Designing a nanobody against RanGAP

The starting design is a 112-residue nanobody: EVQLVESGGGLVQAGGSLRLSCVASGITSDDYMLAWYRQPPGNERDWVATIWSDLVKYADSVKGRFTVSRDNAKNTLYLQMNSLEPEDTATYYCWDPDTEIWGQGTLVTVSS

Its target is Ran GTPase-activating protein (RanGAP) from Fuerstiella marisgermanici, possibly a single domain: MRWPWGEGGLNCVQAMPALEMLYLDNSQISDESFSEFAANCSSSNPKLSAVFLENCAITDASKAALLQLVQHPSMSKLRLTGTKISRAVFEELFAAAPELSFSYGIGGGAEE

Predicted complex (target, then binder):
Amino acid sequence: MRWPWGEGGLNCVQAMPALEMLYLDNSQISDESFSEFAANCSSSNPKLSAVFLENCAITDASKAALLQLVQHPSMSKLRLTGTKISRAVFEELFAAAPELSFSYGIGGGAEE
Amino acid sequence: EVQLVESGGGLVQAGGSLRLSCVASGITSDDYMLAWYRQPPGNERDWVATIWSDLVKYADSVKGRFTVSRDNAKNTLYLQMNSLEPEDTATYYCWDPDTEIWGQGTLVTVSS
């Protein structure tokens, strides 16, 4: 089964209105599953404040989803180290939500 | 490993200036993200500024008065604080969002 969040990726999260932190580190979440989650999270997860995507294979195809996520009213932390997100996309995220606590793949991520 | 050591805190009169330093060992990239936070006495830690690459974002409360810079040859992050106000009194922390490591903090007291 996928890392702790059942079959179908993130569908189970929609039934968690009290969720504050979503840990997806090292998961195989696709751009499609992430985009579906992001489109619903402001209504389904109104208290969500932190999303951890370290070492996930999401790409620049998730740009729109990431921009939606950083505009979530409760969002304070987004961890992107080790993803396939380009520097250019991250610059847009950084500019759009400067108060969020970000991480981004600058050599310090999933070190062993 | 990342280690963060703040220094430069002290007592200064309102309207004065102070420069804080954060020596960051274990960081090897110009693109490494670092942040300044501060914790006023009896309050939560508040975000002050974040630097990533050559981009810096500031909290509204310090914008125009505080300047962040970095000397990569010395692995040192600076916080230049001008036009200090009593409300700037706090313990100032350097924070690495990638490893989630905090420095020990340096106390700044602004007297009127």

Nothing here is measured: all structures and binding effects are computational predictions. Numbering is sequential along each chain rather than by an antibody scheme.

The binder's CDR2 loop lies against a target helix bearing R87, F90, E91 and F94. In CDR1, binder M33 joins this packing and D31 forms a salt bridge with target R87. The binder's framework W47 rests on target P98 and E99, while CDR3 meets strands carrying target K77, R79 and S101. Each variant makes replacements in the best binder so far, called the parent sequence.

1. Q: What follows from T to Y at position 50 and T to L at position 99? Binder T50 touches target F94, while T99 has no steady contact. A: Predicted affinity decreases sharply, and no reliable pose emerges. Tyrosine may be too bulky beside target F94, though the two replacements cannot be separated.

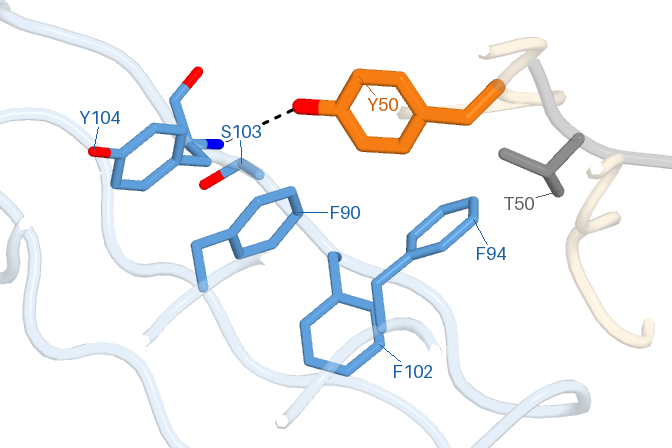
T to Y at position 50, with the old side chain gray, the new one orange, and target residues including F90, F94 and F102 blue. Only one of the repeated predictions is pictured each time, with dashes for its possible hydrogen bonds; the text follows the consensus of the predictions, so the two can differ.

2. Q: Binder E100 forms salt bridges with target K77 and R79. What does E to Y at position 100 do? A: It is predicted to be deleterious, leaving the placement uncertain. These basic target residues probably favor a negatively charged partner.

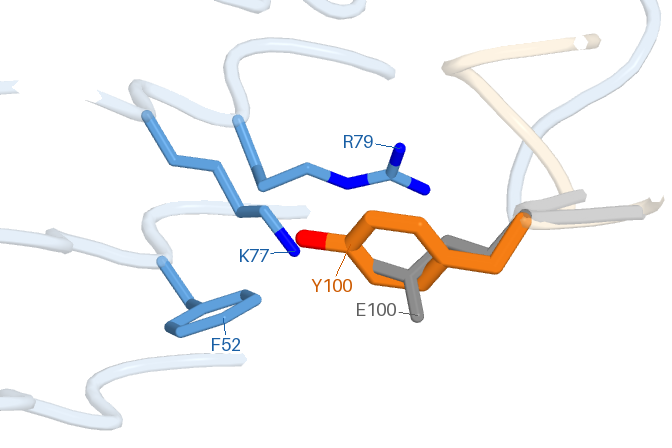
E to Y at position 100, overlaid on the parent pose, with target F52, K77 and R79.

3. Q: How about W to F at position 52 with L to M at position 55? Binder W52 spans target R87, F90, E91, F94 and Y104, and L55 touches target F94. A: The pair gives a predicted loss and no dependable pose. A smaller ring may cover the helix less well in this parent sequence.

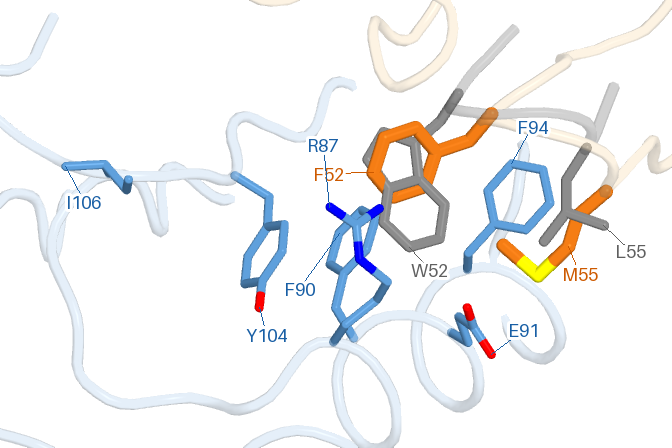
W to F at position 52 and L to M at position 55, near target F90, E91 and F94.

4. Q: Binder S29 grazes target I106, and binder L55 leans on target F94. What comes of S to D at position 29 and L to F at position 55? A: A large predicted loss follows, with the pose unresolved. Either the new charge or the rigid ring could be responsible.

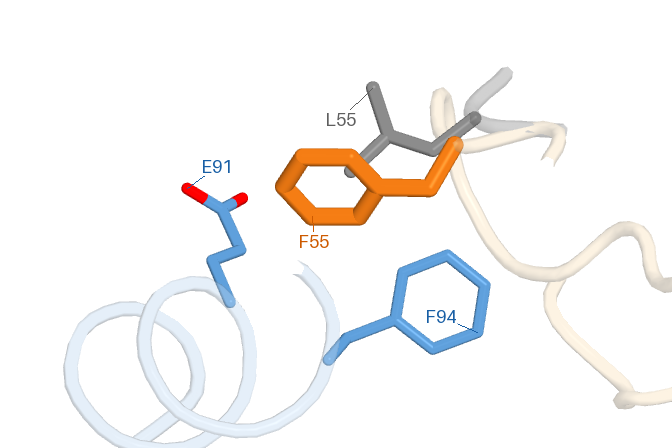
L to F at position 55, overlaid on the parent pose, with target E91 and F94.

5. Q: What about M to F at position 33 with L to M at position 55? Both old residues touch target F94, and M33 also meets target F90 and F102. A: Predicted affinity increases, and both replacements are kept. Binder F33 contacts target F90, F102 and S103, while M55 reaches target E91 as well as F94. Target R79 switches its salt bridge from binder E100 to D98. Flexible methionine may follow the helix more closely, but either replacement could contribute.

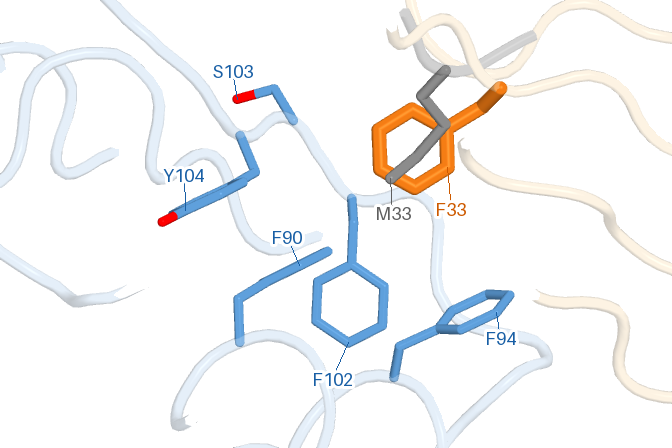
M to F at position 33, near target F90, F94, F102 and S103.

6. Q: Binder K57 lies along target F94, A95 and P98. How does K to Y at position 57 fare? A: It is predicted to be strongly deleterious, with no trustworthy pose. Among its present neighbors, a stiff ring may fit less readily than lysine.

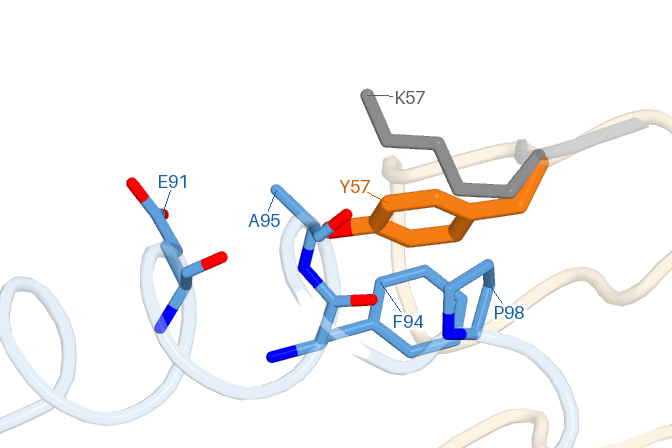
K to Y at position 57, overlaid on the parent pose, near target F94, A95 and P98.

7. Q: What happens with T to A at position 50 and D to F at position 98? Binder T50 touches target F94, and D98 holds target R79 through a salt bridge and a backbone hydrogen bond. A: Predicted affinity decreases. The binder adopts a different pose, with A50 still on target F94 but F98 against target R87, F90, E91 and Y104. That packing apparently fails to compensate for the original arrangement.

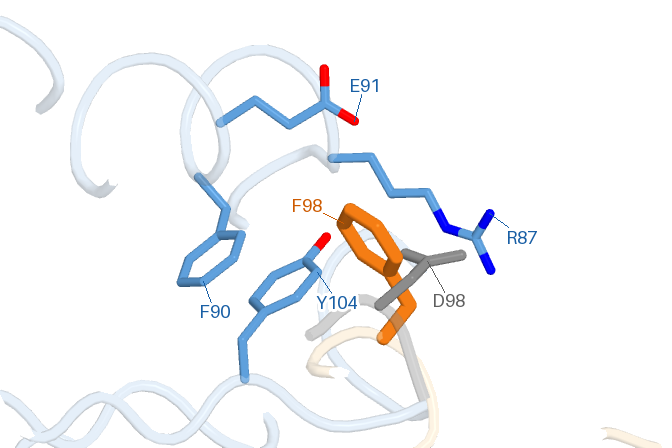
D to F at position 98, with the old binder overlaid on the new pose, beside target R87, F90, E91 and Y104.

8. Q: Binder W52 covers the target helix, and D98 pairs with target R79. What do W to H at position 52 and D to Y at position 98 bring? A: They bring a large predicted loss and an uncertain placement. Giving up both hydrophobic surface and a salt bridge is a plausible cause.

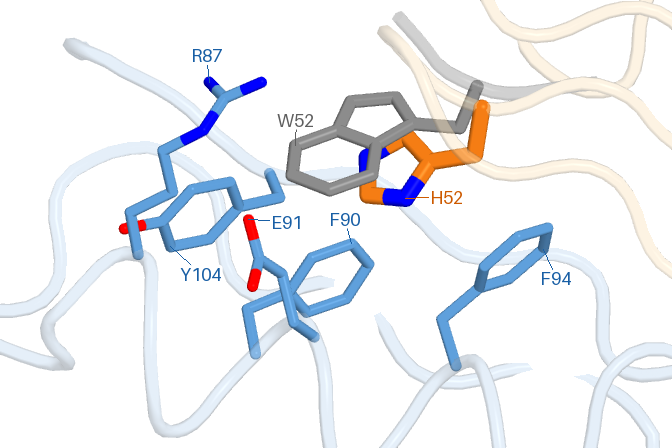
W to H at position 52, overlaid on the parent pose, near target F90, F94 and Y104.

9. Q: What results from F to S at position 33 and T to S at position 50? Binder F33 contacts target F90, F102 and S103, and T50 contacts target F94. A: The pair is predicted to be beneficial and enters the parent sequence. Binder S33 only brushes target F94, but S50 packs against target F94 and P98 and hydrogen-bonds to the latter's backbone. Binder Y37 and E100 gain hydrogen bonds to the target's E99 backbone and S101, respectively. Smaller side chains may let these polar groups approach.

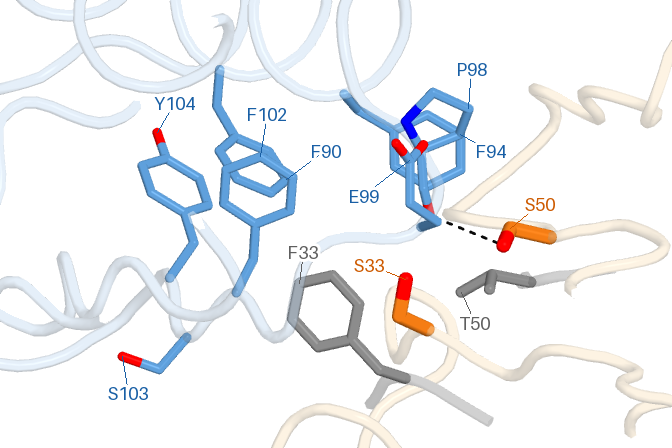
F to S at position 33 and T to S at position 50, near target F90, F94 and P98.

10. Q: Binder S33 skims target F94, while P97 rests on target S101 and makes backbone hydrogen bonds to it and R79. How do S to F at position 33 and P to D at position 97 fare? A: Predicted affinity decreases. Binder F33 regains aromatic packing and D97 keeps the bond to target R79, but binder Y37 and S50 lose their bonds to the target backbone. The ring may hold that target loop away, or aspartate may carry the cost.

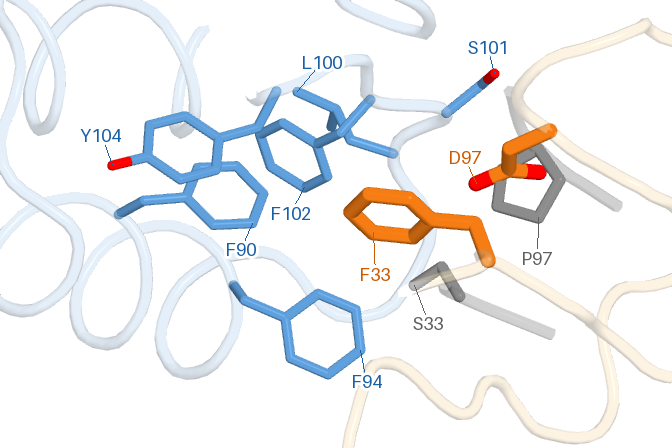
S to F at position 33 and P to D at position 97, near target F90, F94, S101 and F102.

11. Q: What about S to G at position 33 with E to N at position 100? Binder S33 grazes target F94, and E100 bonds with target K77 and S101. A: The predicted loss is large, and no clear pose remains. Asparagine cannot keep the salt bridge to target K77, and glycine may loosen CDR1.

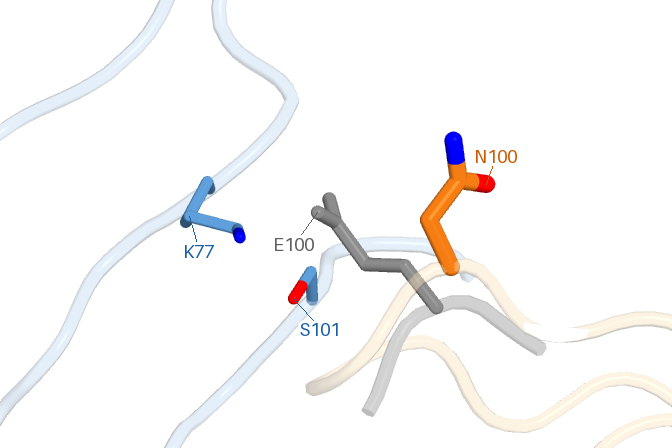
E to N at position 100, with target K77 and S101.

12. Q: Binder S33 lightly touches target F94, and M55 covers target E91, F94 and A95. What follows from S to L at position 33 and M to Q at position 55? A: Predicted affinity decreases steeply, without a reliable pose. Leucine may crowd the interface, or polar glutamine may suit the helix face poorly.

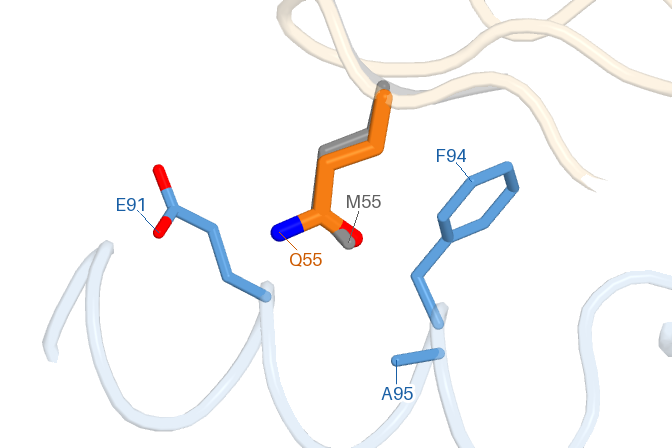
M to Q at position 55, overlaid on the parent pose, with target E91, F94 and A95.

13. Q: What do S to V at position 50 and I to Y at position 51 do? Binder S50 touches target F94 and bonds to the P98 backbone, while I51 hardly reaches target F94. A: They are predicted to be strongly deleterious, leaving the pose in doubt. Valine lacks serine's hydrogen-bonding hydroxyl, and tyrosine might distort CDR2.

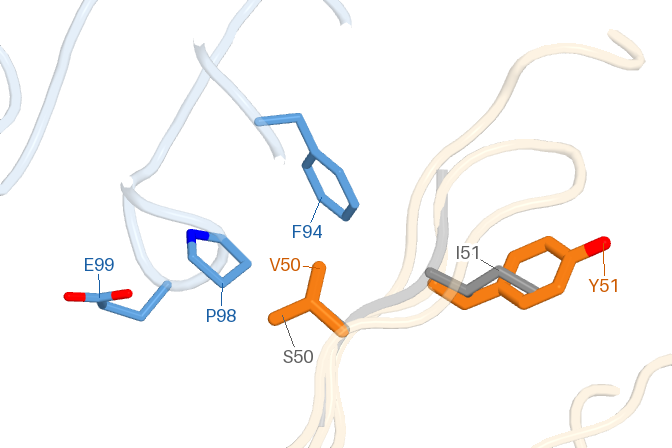
S to V at position 50 and I to Y at position 51, overlaid on the parent pose, with target F94, P98 and E99.

14. Q: Binder W52 spans the target helix and Y104, and K57 touches target A95 and P98. What comes of W to F at position 52 with K to Y at position 57? A: This is a predicted gain, and both are carried forward. Binder F52 contacts target F90, E91 and F94, and Y57 contacts target F94, A95 and P98. Both replacements appear in earlier losing variants. The smaller ring may make room for tyrosine, though the serines now at positions 33 and 50 could also matter.

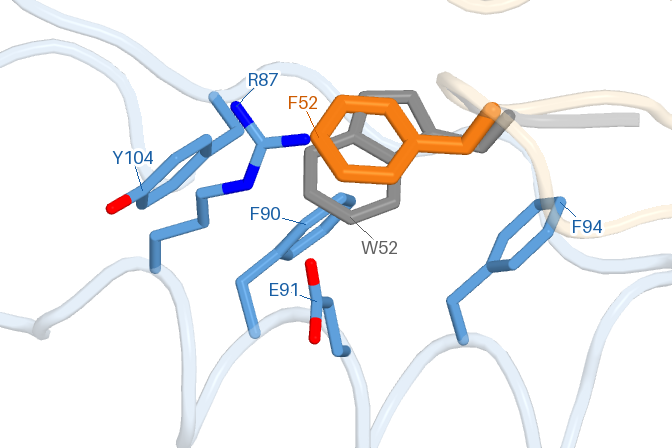
W to F at position 52, near target F90, E91 and F94.

15. Q: Binder S53 hydrogen-bonds to target R87. What does S to N at position 53 do? A: Predicted affinity increases, and the replacement stays. Binder N53 only grazes target R87, while D98 gains a hydrogen bond to the target's Y104 backbone. The local contacts do not explain the gain, so the effect may be indirect.

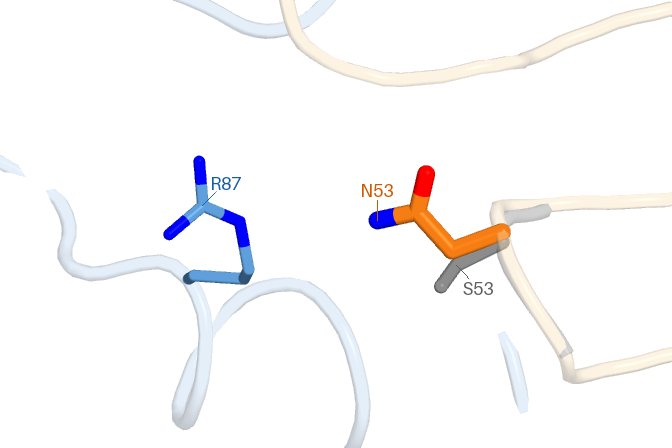
S to N at position 53, with target R87.

16. Q: The backbone of binder P97 hydrogen-bonds to target R79. How does P to D at position 97 fare alone? A: It gives a large predicted loss. The bond survives, and the contacts offer no clear explanation. Proline may brace CDR3, or another acid beside binder D98 may be unfavorable.

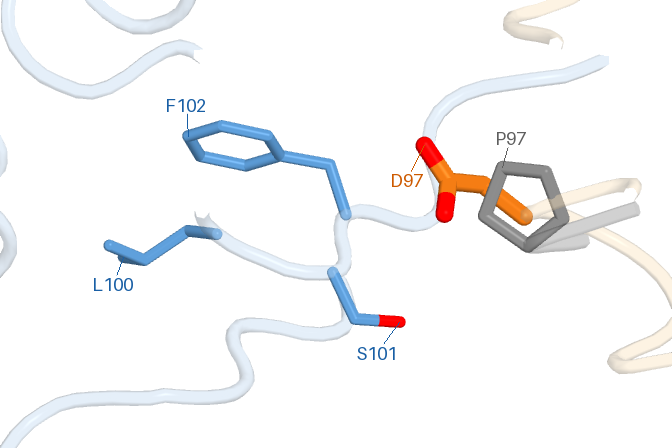
P to D at position 97, with target L100, S101 and F102.

17. Q: What about S to T at position 50, where serine touches target F94 and bonds to the target's P98 backbone? A: Predicted affinity decreases greatly. Both contacts persist, but the pose shifts, suggesting little room for an extra methyl group.

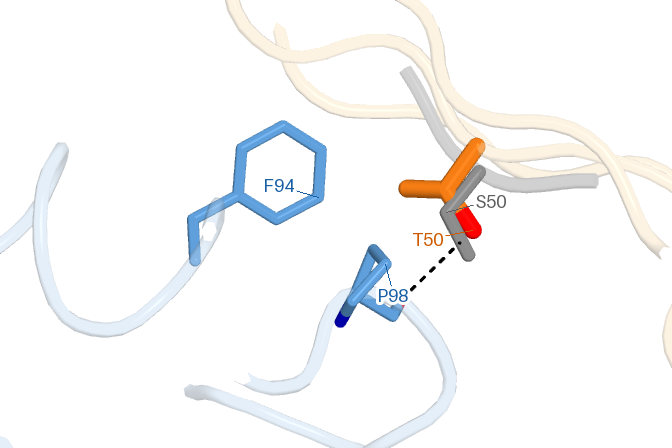
S to T at position 50, with target F94 and P98.

The best design is variant 15, a large predicted gain over the start, with a confidently modelled interface. It carries S33, S50, F52, N53, M55 and Y57: EVQLVESGGGLVQAGGSLRLSCVASGITSDDYSLAWYRQPPGNERDWVASIFNDMVYYADSVKGRFTVSRDNAKNTLYLQMNSLEPEDTATYYCWDPDTEIWGQGTLVTVSS

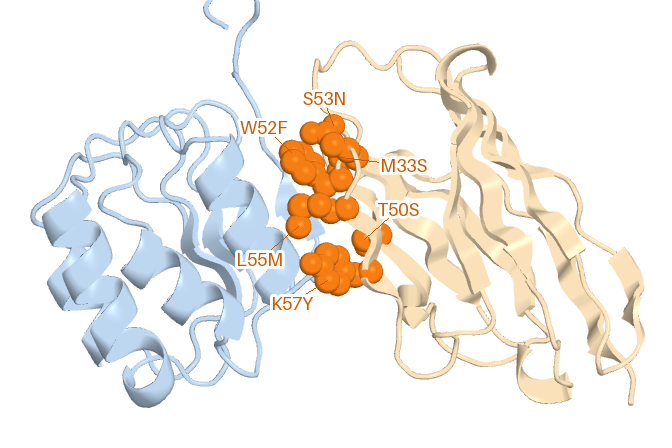
The final complex, with the target pale blue, the binder pale orange and side chains that differ from the start as orange spheres.

The predictions favor hydrophobic coverage around target F94, here from phenylalanine at binder position 52, methionine at 55 and tyrosine at 57, with the two rings introduced together. They prefer serine at 50, small and able to bond to the target's P98 backbone, accompanied by serine at 33 and asparagine at 53. Around this core, binder D31 and E100 pair with target R87 and K77, binder W47 covers target P98 and E99, and binder P97 and D98 make backbone hydrogen bonds to target R79. The predictions argue against enlarging position 50, putting aspartate at 97, removing the acid at 100 and, less certainly, placing aromatics at 98.